# Fitting a minibinder to a DUF86 protein

The surface the binder covers is mostly helical, mixing aromatic and aliphatic patches with charged side chains and bordered by a short loop. It belongs to a DUF86 domain-containing protein from Clostridia, and the 63-residue minibinder lays its first helix across it. All structures and binding outcomes here come from computer prediction, not measurement.

Target: MIDKDKINSKIIFIKERLSDLSALAKLSEEDFKSDKRNLASSCYWLQTSIEAMIDIVQHIAVKEGLIKFGDITSADFFKVLAEKGIVSEENLIKYIQMIKFCNRIVHIYQEVSEDEVIKIIKNNLNDFEEFLKEIVRHIRNKNDL

Starting binder: MLSKFDKDKLWRRIARFFLLSILFKYYFEEFKNGGDNKEETKEEMKFILKEMEEVIEEMKEIL

Predicted starting complex, target first:
């Protein structure tokens, strides 16, 4: 049985990080680059938001018995939810790209460019909002049972 | 023995810790350069250290 309070706590966390990221997205490229804390904070907030997404997806997949426990990746949890119609196949592509970006931070921080991060925070924060909408819809459907 | 998912979690916690150390370094540079915001910068540094402690505890739980 899913723990709705745990999921809601993660949703709130992500929304707070999106607010922090949105504030940085309002900066010009020049202002963003003028303070090294902006890149480091953006990477940290993006990474922790993606981690919270993975936690939500793992929790749902496990508690609803959608996968066998075994040697699976974070991406496999998202794929299972897409197969079950909990997240859309169109959005699955975007979520996999988020995981790939998160993995790049882990392995090679020096290859994460300011231009890439600026592009993500200006253009792609809505992908997080779409994820949250899909999760909220799923939780509401479980209440109707 | 750690599962593939637990190995991924540990890698992500390592990255979180590393990012916090970079952030701490830049706040410390701001603190050294002085200005009117020294007390605020110090409070941010303390907050970062607390976040790092939490990451360490999460890594211990995975192991």
């Amino acid at each position: 049985m899913i723990d709705k309070d745990k999921i809601n706590s993660k949703i709130i966390f992500i929304k707070e990080r999106l607010s922090d990221l949105s504030a940085l997205a309002k900066l010009s490229e020049e202002d963003f680059k003028s303070d090294k804390r902006n890149l480091a904070s953006s990477c940290y907030w993006l990474q922790t938001s993606i981690e919270a997404m993975i936690d939500i997806v793992q929790h749902i997949a496990v508690k609803e018995g959608l996968i066998k426990f075994g040697d699976i990746t974070s991406a496999d949890f998202f794929k299972v939810l897409a197969e079950k119609g909990i997240v859309s196949e169109e959005n699955l592509i975007k979520y996999i790209q988020m995981i790939k970006f998160c993995n790049r931070i882990v392995h090679i921080y020096q290859e994460v460019s300011e231009d890439e991060v600026i592009k993500i925070i200006k253009n792609n924060l809505n992908d997080f909002e779409e994820f949250l909408k899909e999760i909220v819809r799923h939780i509401r459907n479980k209440n109707d049972l | 023995m750690l599962s593939k998912f637990d190995k991924d979690k540990l890698w992500r916690r390592i990255a979180r810790f590393f990012l916090l150390s970079i952030l701490f370094k830049y706040y410390f540079e701001e603190f050294k350069n002085g200005g009117d915001n020294k007390e605020e910068t110090k409070e941010e540094m303390k907050f970062i250290l607390k976040e790092m402690e939490e990451v360490i505890e999460e890594m211990k739980e995975i192991l």

Each mutant is built on, and compared with, the baseline: the best design so far. Substitutions are always in the binder, and the residues they contact are the target's.

## Along the first helix

Problem: Binder Arg12 lies against Glu51 and Ile54 and hydrogen-bonds to Ser74 and, through its backbone, Gln47. Leu23 rests on Ala40 and Ser41. What does Arg12Tyr + Leu23Tyr do?

Solution: The modelled interface deteriorates sharply, and the binder cannot be placed reliably. A ring may be too bulky at position 23, though either substitution could be responsible.

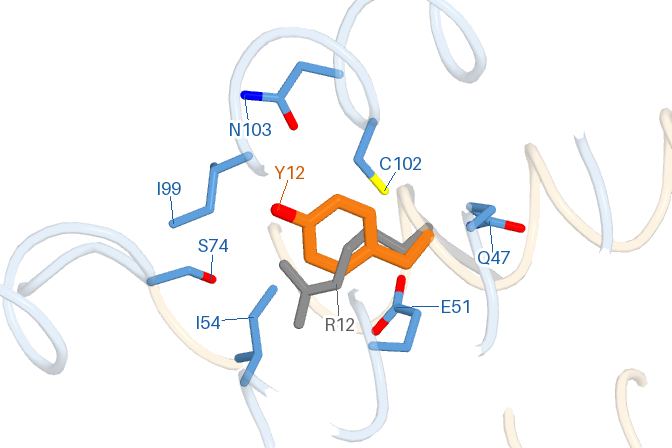
Arg12Tyr, overlaid on the earlier pose, near target Gln47, Glu51, Ile54 and Ser74, with the old side chain gray, the new one orange and the target blue. Dashes in these pictures mark polar contacts in a single prediction; some don't hold up in repeat predictions, and the text doesn't count them.

Problem: Phe5 nestles among Ile54, Gln58, Ser74 and Phe77, its backbone bonded to Ile72's. Ala15 touches Val106, and Arg12 lies against Glu51 and Ile54. How does Phe5Asp + Arg12Phe + Ala15Phe fare?

Solution: It is strongly disfavored by the calculation, with no dependable binding mode. Putting a charge in a partly oily pocket and crowding Val106 are both plausible causes.

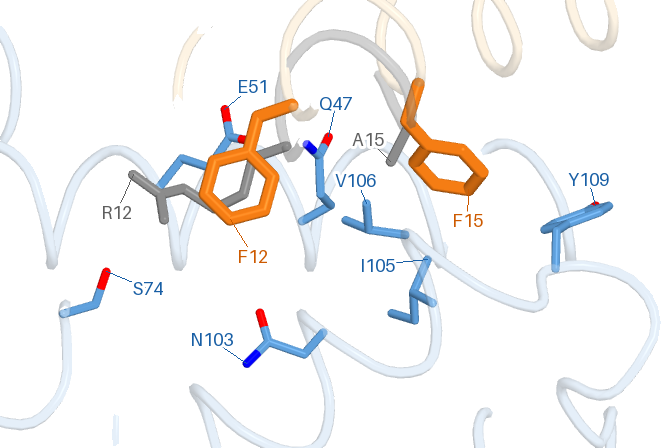
Arg12Phe and Ala15Phe with target Gln47, Glu51 and Val106.

Problem: Lys4 touches Asp71 and Thr73, with a backbone hydrogen bond to Asp71. Arg13 forms a salt bridge with target Glu51, and Leu20 meets Tyr44. What about Lys4Leu + Arg13Ala + Leu20Met?

Solution: This is expected to hurt. Met20 still meets Tyr44, but the salt bridge goes, Leu4 keeps only a touch on Asp71, and Phe5 loses its bond to Ile72. A looser hold on the target's loop may be the cost.

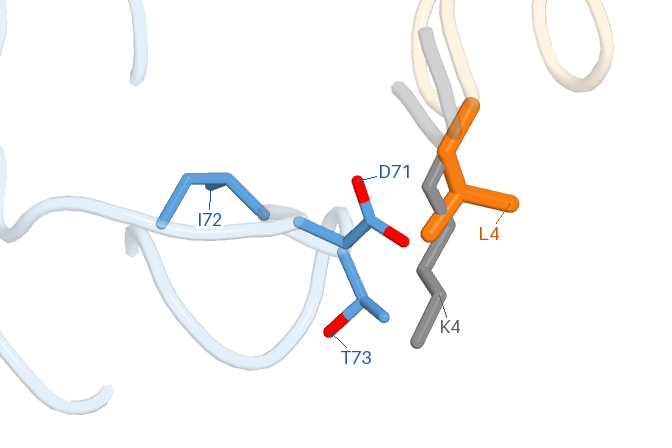
Lys4Leu beside target Asp71, Ile72 and Thr73.

## The faces around target Tyr44 and Val106

Problem: Asp8 only grazes Thr73 and Ser74, while Arg12 reaches Glu51, Ile54 and Ser74. Leu19 sits among Cys43, Tyr44, Gln47, Ile105 and Tyr109. What follows from Asp8Glu + Arg12Ala + Leu19Ile?

Solution: The modelled interface improves, and this becomes the baseline. Glu8 touches Thr73 and hydrogen-bonds to Ser74's side chain and backbone. Ala12 keeps Gln47 and Glu51, and Ile19 keeps Cys43, Tyr44 and Tyr109. Glutamate's extra reach may matter, though it is not tested alone.

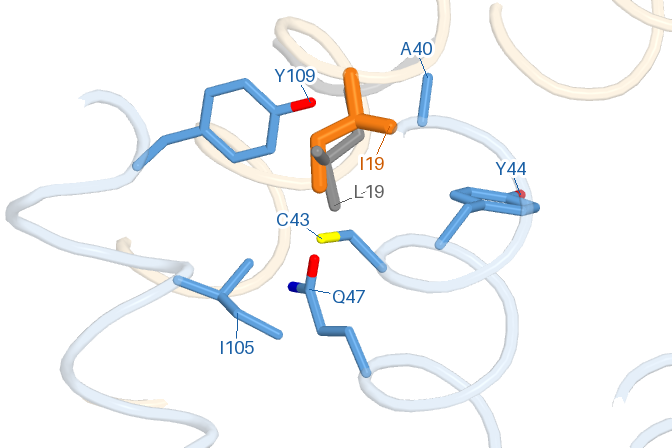
Leu19Ile among target Cys43, Tyr44, Ile105 and Tyr109.

Problem: Trp11 leans on His107, and Tyr27 on Arg37. How does Trp11Arg + Tyr27Trp compare?

Solution: The pair is predicted to be helpful and is carried forward. Arg11 merely brushes Val106, while Trp27 stays on Arg37. A broader ring may suit arginine's flat charged group, but the contacts do not clearly explain the gain.

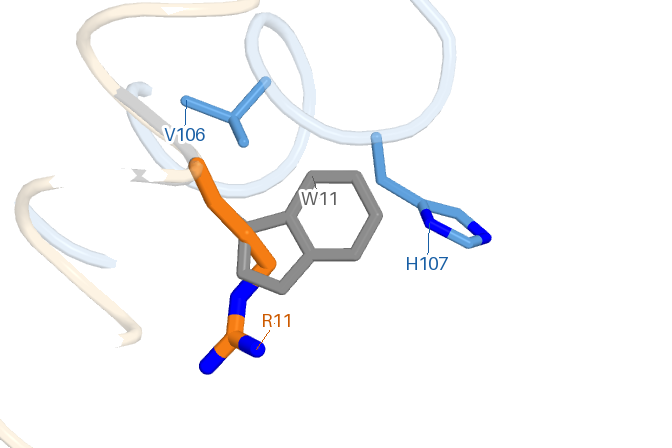
Trp11Arg near target Val106 and His107.

Problem: Ala15 touches Val106, Ile19 meets Cys43, Tyr44 and Tyr109, and Leu23 covers Ala40 and Ser41. What happens with Ala15Met + Ile19Trp + Leu23Phe?

Solution: The modelled interaction gets much weaker. Met15 adds Ile108 and Trp19 adds Ala40 and Ile105, but Phe23 leaves Ala40, and both Trp19 and Ile22 are off Tyr109. The added bulk probably keeps the helix from seating properly.

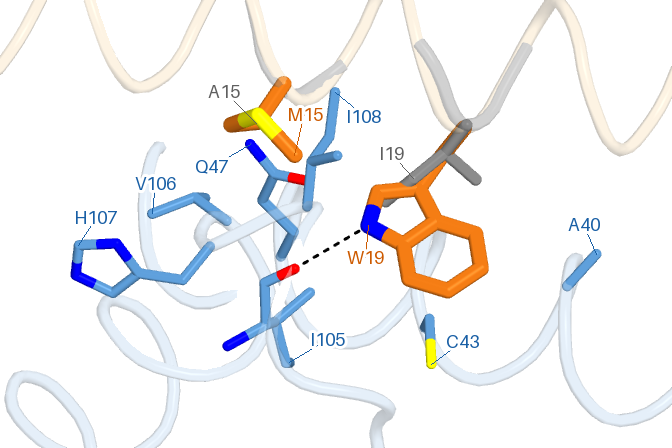
Ile19Trp and Ala15Met with target Ala40, Cys43, Ile105, Val106 and Ile108.

Problem: Ser3 skims Asp71, and Ile19 sits against Cys43, Tyr44 and Tyr109. The binder's own Glu51, on its second helix, hydrogen-bonds to Tyr44. What does Ser3Gln + Ile19Ser + Glu51Ser bring?

Solution: It is expected to hurt badly. Gln3 and Ser51 hardly engage, and Ala12 loses its bond to Gln47. Ser19 hydrogen-bonds to Gln47 and Tyr109, which probably cannot repay the lost nonpolar packing.

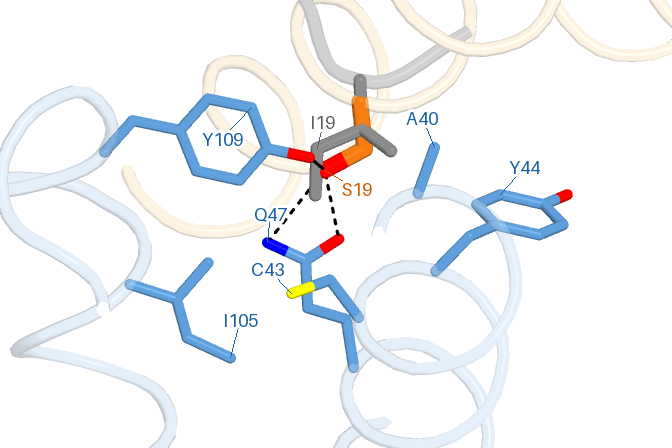
Ile19Ser among target Cys43, Tyr44, Gln47 and Tyr109.

## From target Ser74 across to Arg37

Problem: Glu8 hydrogen-bonds to Ser74, Phe18 rests on Tyr109, and Leu23 spans Ala40 and Ser41. Where does Glu8Met + Phe18Asn + Leu23Val lead?

Solution: The calculation strongly disfavors it. Met8 only grazes Ser74, Asn18 disengages, and Val23 reaches Ala40 alone. Phe5's bond to Ile72 and Arg13's salt bridge also vanish, suggesting a loosening along the helix.

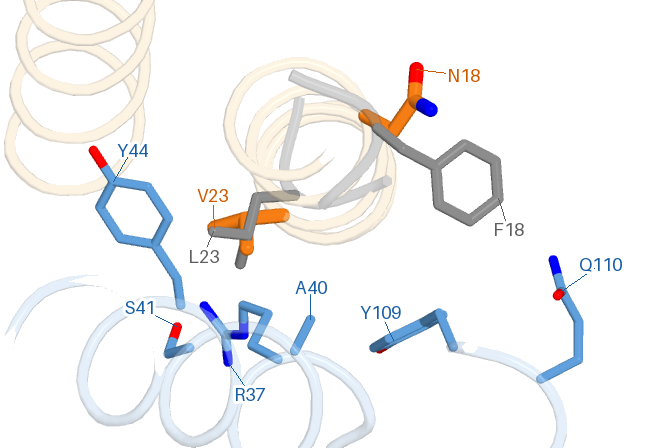
Leu23Val and Phe18Asn near target Ala40, Ser41 and Tyr109.

Problem: Glu8 holds Thr73 and Ser74, Leu20 touches Tyr44, and Tyr26 lies along Lys36 and Arg37. What is the effect of Glu8Met + Leu20Ile + Tyr26Pro?

Solution: The modelled interface deteriorates severely, leaving the binder's position uncertain. Methionine cannot replace glutamate's hydrogen bonds, and proline tends to break helices; both may contribute.

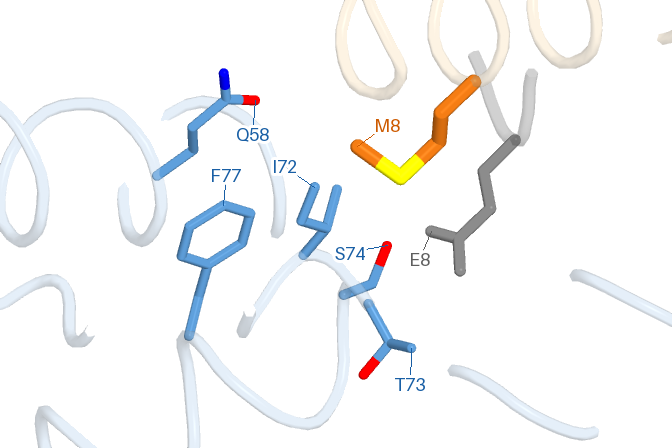
Glu8Met near target Thr73, Ser74 and Phe77.

Problem: Arg16 stretches over Tyr44, Gln47 and Thr48, Ile19 meets Cys43, Tyr44 and Tyr109, and binder Glu51 bonds to Tyr44. How does Arg16Asn + Ile19Leu + Glu51Arg do?

Solution: It is predicted to be harmless but no better, so the baseline stays. Asn16 hydrogen-bonds to Gln47 and target Glu51, and Leu19 adds Ile105. These may offset the bond lost by Arg51, which just brushes Tyr44.

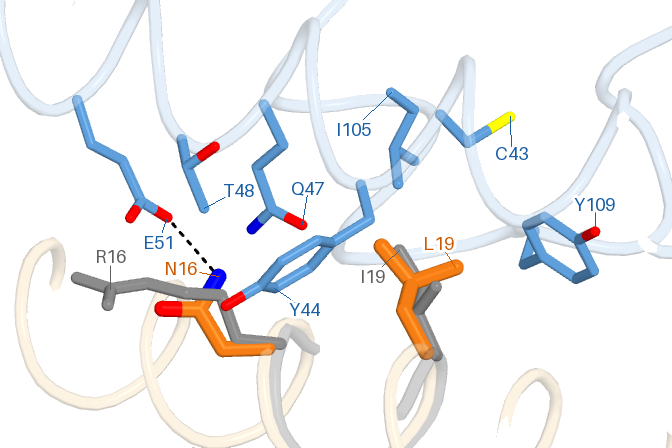
Ile19Leu and Arg16Asn with target Tyr44, Gln47, Glu51 and Ile105.

Problem: Glu8 bonds to Ser74, Arg16 covers Tyr44, Gln47 and Thr48, and Glu30 lies against Arg37. What comes of Glu8Asp + Arg16Leu + Glu30Arg?

Solution: A far weaker interaction is predicted. Leu16 keeps arginine's partners, but Asp8 disengages, Phe5 loses Ser74 and its Ile72 bond, and Arg30 sits close to Arg37. Short reach and repulsion between like charges are the likely costs.

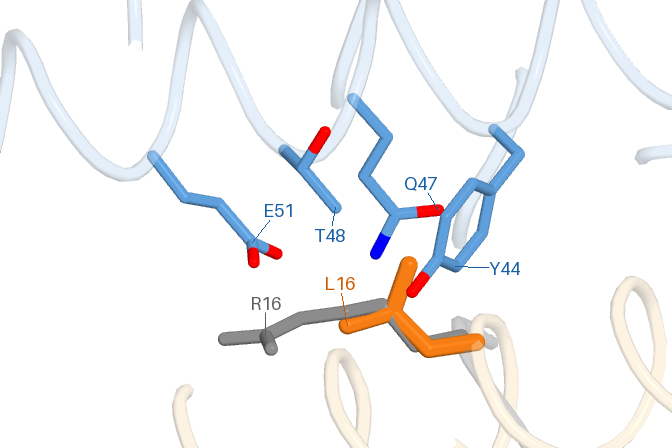
Arg16Leu with target Tyr44, Gln47 and Thr48.

Problem: Glu8 grips Ser74, and Ile22 rests on Tyr109. What does Glu8Asn + Ile22Tyr change?

Solution: The modelled interface deteriorates markedly. Tyr22 gains a hydrogen bond to Gln110, but Phe18 leaves Tyr109. Asn8 disengages and Phe5 again loses Ser74 and Ile72, so polarity without length appears insufficient at position 8.

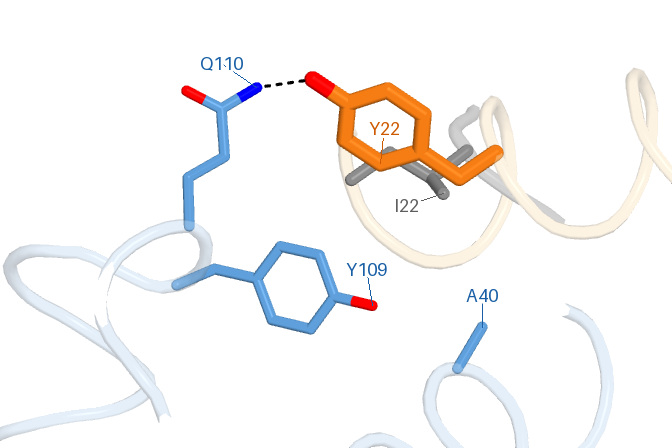
Ile22Tyr near target Tyr109 and Gln110.

## The two ends of the interface

Problem: Ser3 skims Asp71, and Glu30 touches Arg37. What about Ser3Thr + Glu30Asp?

Solution: The modelled interaction is essentially unchanged, and the baseline stays. Thr3 remains marginal, while Asp30 forms a salt bridge with Arg37, perhaps too exposed to water to add much.

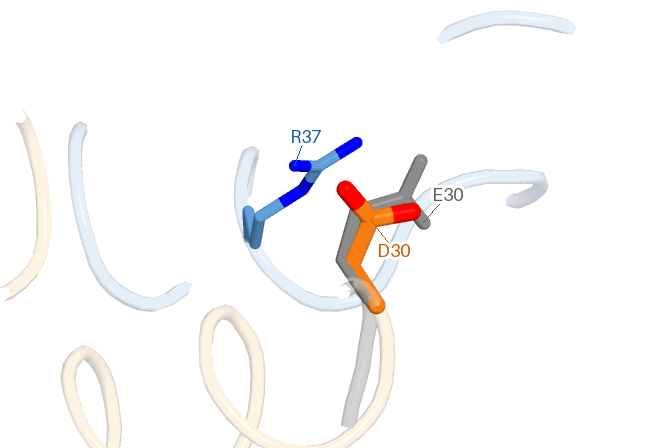
Glu30Asp beside target Arg37.

Problem: Phe5 sits among Ile54, Gln58, Ser74 and Phe77, and Ile19 against Cys43, Tyr44 and Tyr109. How does Phe5Met + Ile19Gly fare?

Solution: The pair is predicted to be very harmful, and no trustworthy complex emerges. Glycine removes a nonpolar side chain and destabilizes helices, while flexible methionine may fill the pocket less well than a ring.

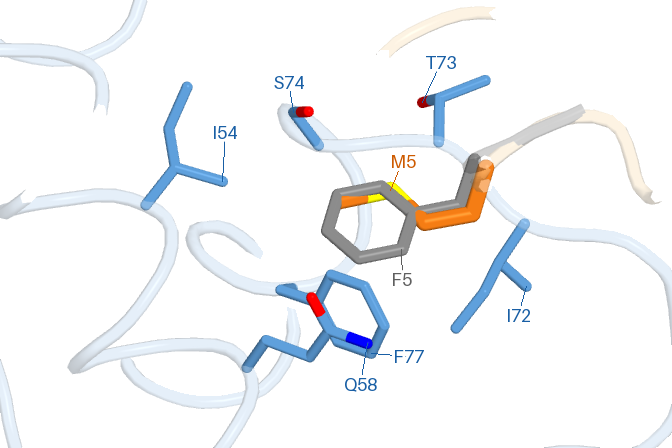
Phe5Met among target Ile54, Gln58, Ser74 and Phe77.

Problem: Glu8 bonds to Ser74, Leu20 meets Tyr44, and Trp27 lies on Arg37. What does Glu8Leu + Leu20Met + Trp27Leu do?

Solution: It is heavily disfavored by the calculation, which cannot settle the binder in place. Losing hydrogen bonds at one end and a ring at the other could explain this.

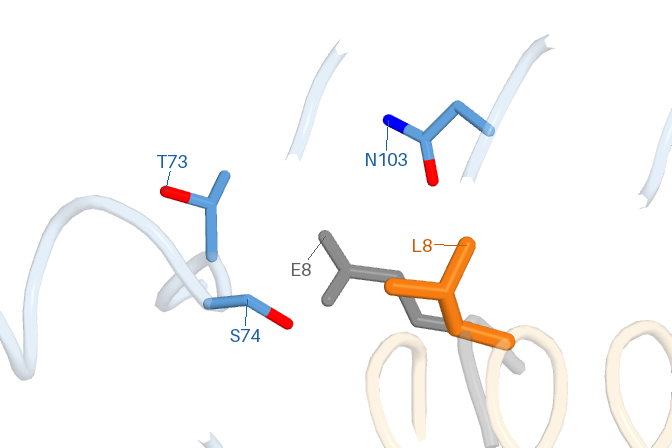
Glu8Leu near target Thr73 and Ser74.

## Around target Gln47 and Glu51

Problem: Ala12 bonds to Gln47 through its backbone, Arg13 pairs with target Glu51, and Glu30 touches Arg37. What follows from Ala12Phe + Arg13Ala + Glu30Asp?

Solution: The modelled interaction gets stronger, giving a new baseline. Phe12 keeps the backbone bond and reaches Glu51, Cys102 and Val106. Ala13 gives up its salt bridge, and Asp30 forms one with Arg37. Since Glu30Asp changed little earlier, the ring's packing is the likeliest source. Phe12's earlier poor showing may reflect its companions, Asp5 and Phe15.

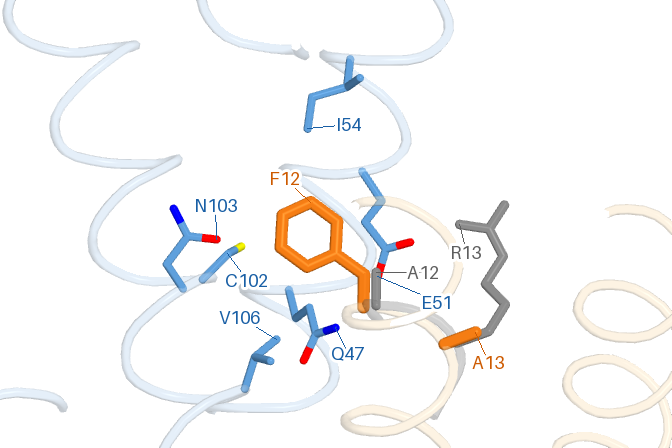
Ala12Phe and Arg13Ala with target Gln47, Glu51, Cys102 and Val106.

Problem: Ser3 skims Asp71, Ala15 touches Val106, and Val55, on the second helix, stays clear of the target. How does Ser3Thr + Ala15Ser + Val55Ala compare?

Solution: It is expected to help and becomes the baseline. Ser15 keeps Val106 and hydrogen-bonds to Gln47, while Phe12 gains Ile54. Thr3 and Ala55 add no real contact, so the small hydroxyl group is a plausible, unproven cause.

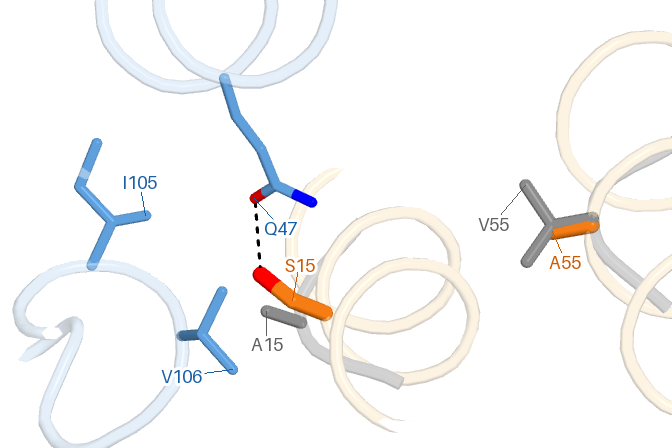
Ala15Ser and Val55Ala, with target Gln47, Ile105 and Val106.

Problem: Lys4 holds Asp71 and Thr73, Lys9 forms a salt bridge with Asp55, and Ser15 meets Gln47 and Val106. What happens with Lys4Ile + Lys9Asp + Ser15Gln?

Solution: The modelled interface deteriorates greatly. Ile4 loses the hydrogen bond to Asp71, and Asp9 loses the salt bridge. Gln15 keeps its partners and adds Ile105 and a bond to Cys102's backbone. Removing positive charges near target aspartates probably outweighs this, and glutamine may also crowd its site.

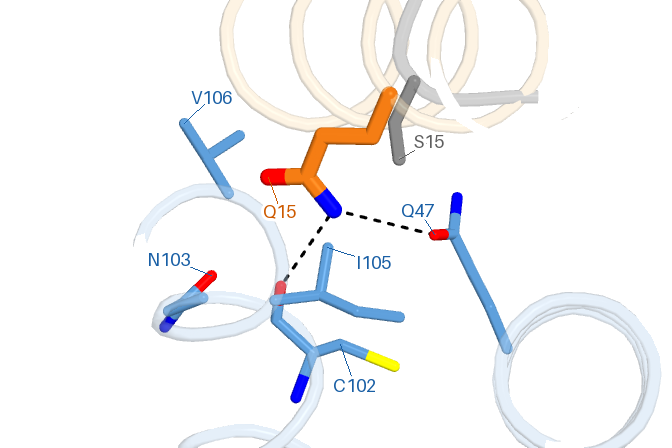
Ser15Gln with target Gln47, Cys102, Ile105 and Val106.

## The whole interface

The best design carries Ser3Thr + Asp8Glu + Trp11Arg + Arg12Phe + Arg13Ala + Ala15Ser + Leu19Ile + Tyr27Trp + Glu30Asp + Val55Ala. Its interface is modelled with confidence and is predicted to be far better than the starting one.

Final binder: MLTKFDKEKLRFAISRFFILSILFKYWFEDFKNGGDNKEETKEEMKFILKEMEEAIEEMKEIL

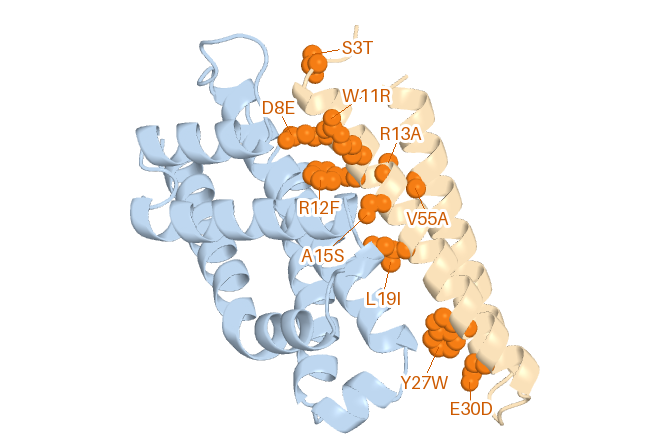
The final complex, with the target pale blue, the binder pale orange and side chains that differ from the start as orange spheres.

Because substitutions come in groups, the lessons for single positions are inferences. Near the target's loop, the predictions favor binder Phe5 in the pocket by Ile54 and Phe77, Glu8 reaching Ser74, and lysines at 4 and 9 facing Asp71 and Asp55. In the middle, they favor Phe12 against Ile54, Cys102 and Val106, a small residue such as serine at 15, and isoleucine or leucine at 19 beside Tyr44. Binder Phe18 and Ile22 cover Tyr109. At the far end, the favored arrangement is Leu23 over Ala40 and Ser41, with aromatic residues at 26 and 27 and an acid at 30 around Arg37.

The calculation disfavors designs with shorter or nonpolar side chains at 8, large ones at 15, rings at 23, or tryptophan, serine or glycine at 19. Proline within the helix and a positive charge facing Arg37 also appear only in mutants predicted to bind much more weakly.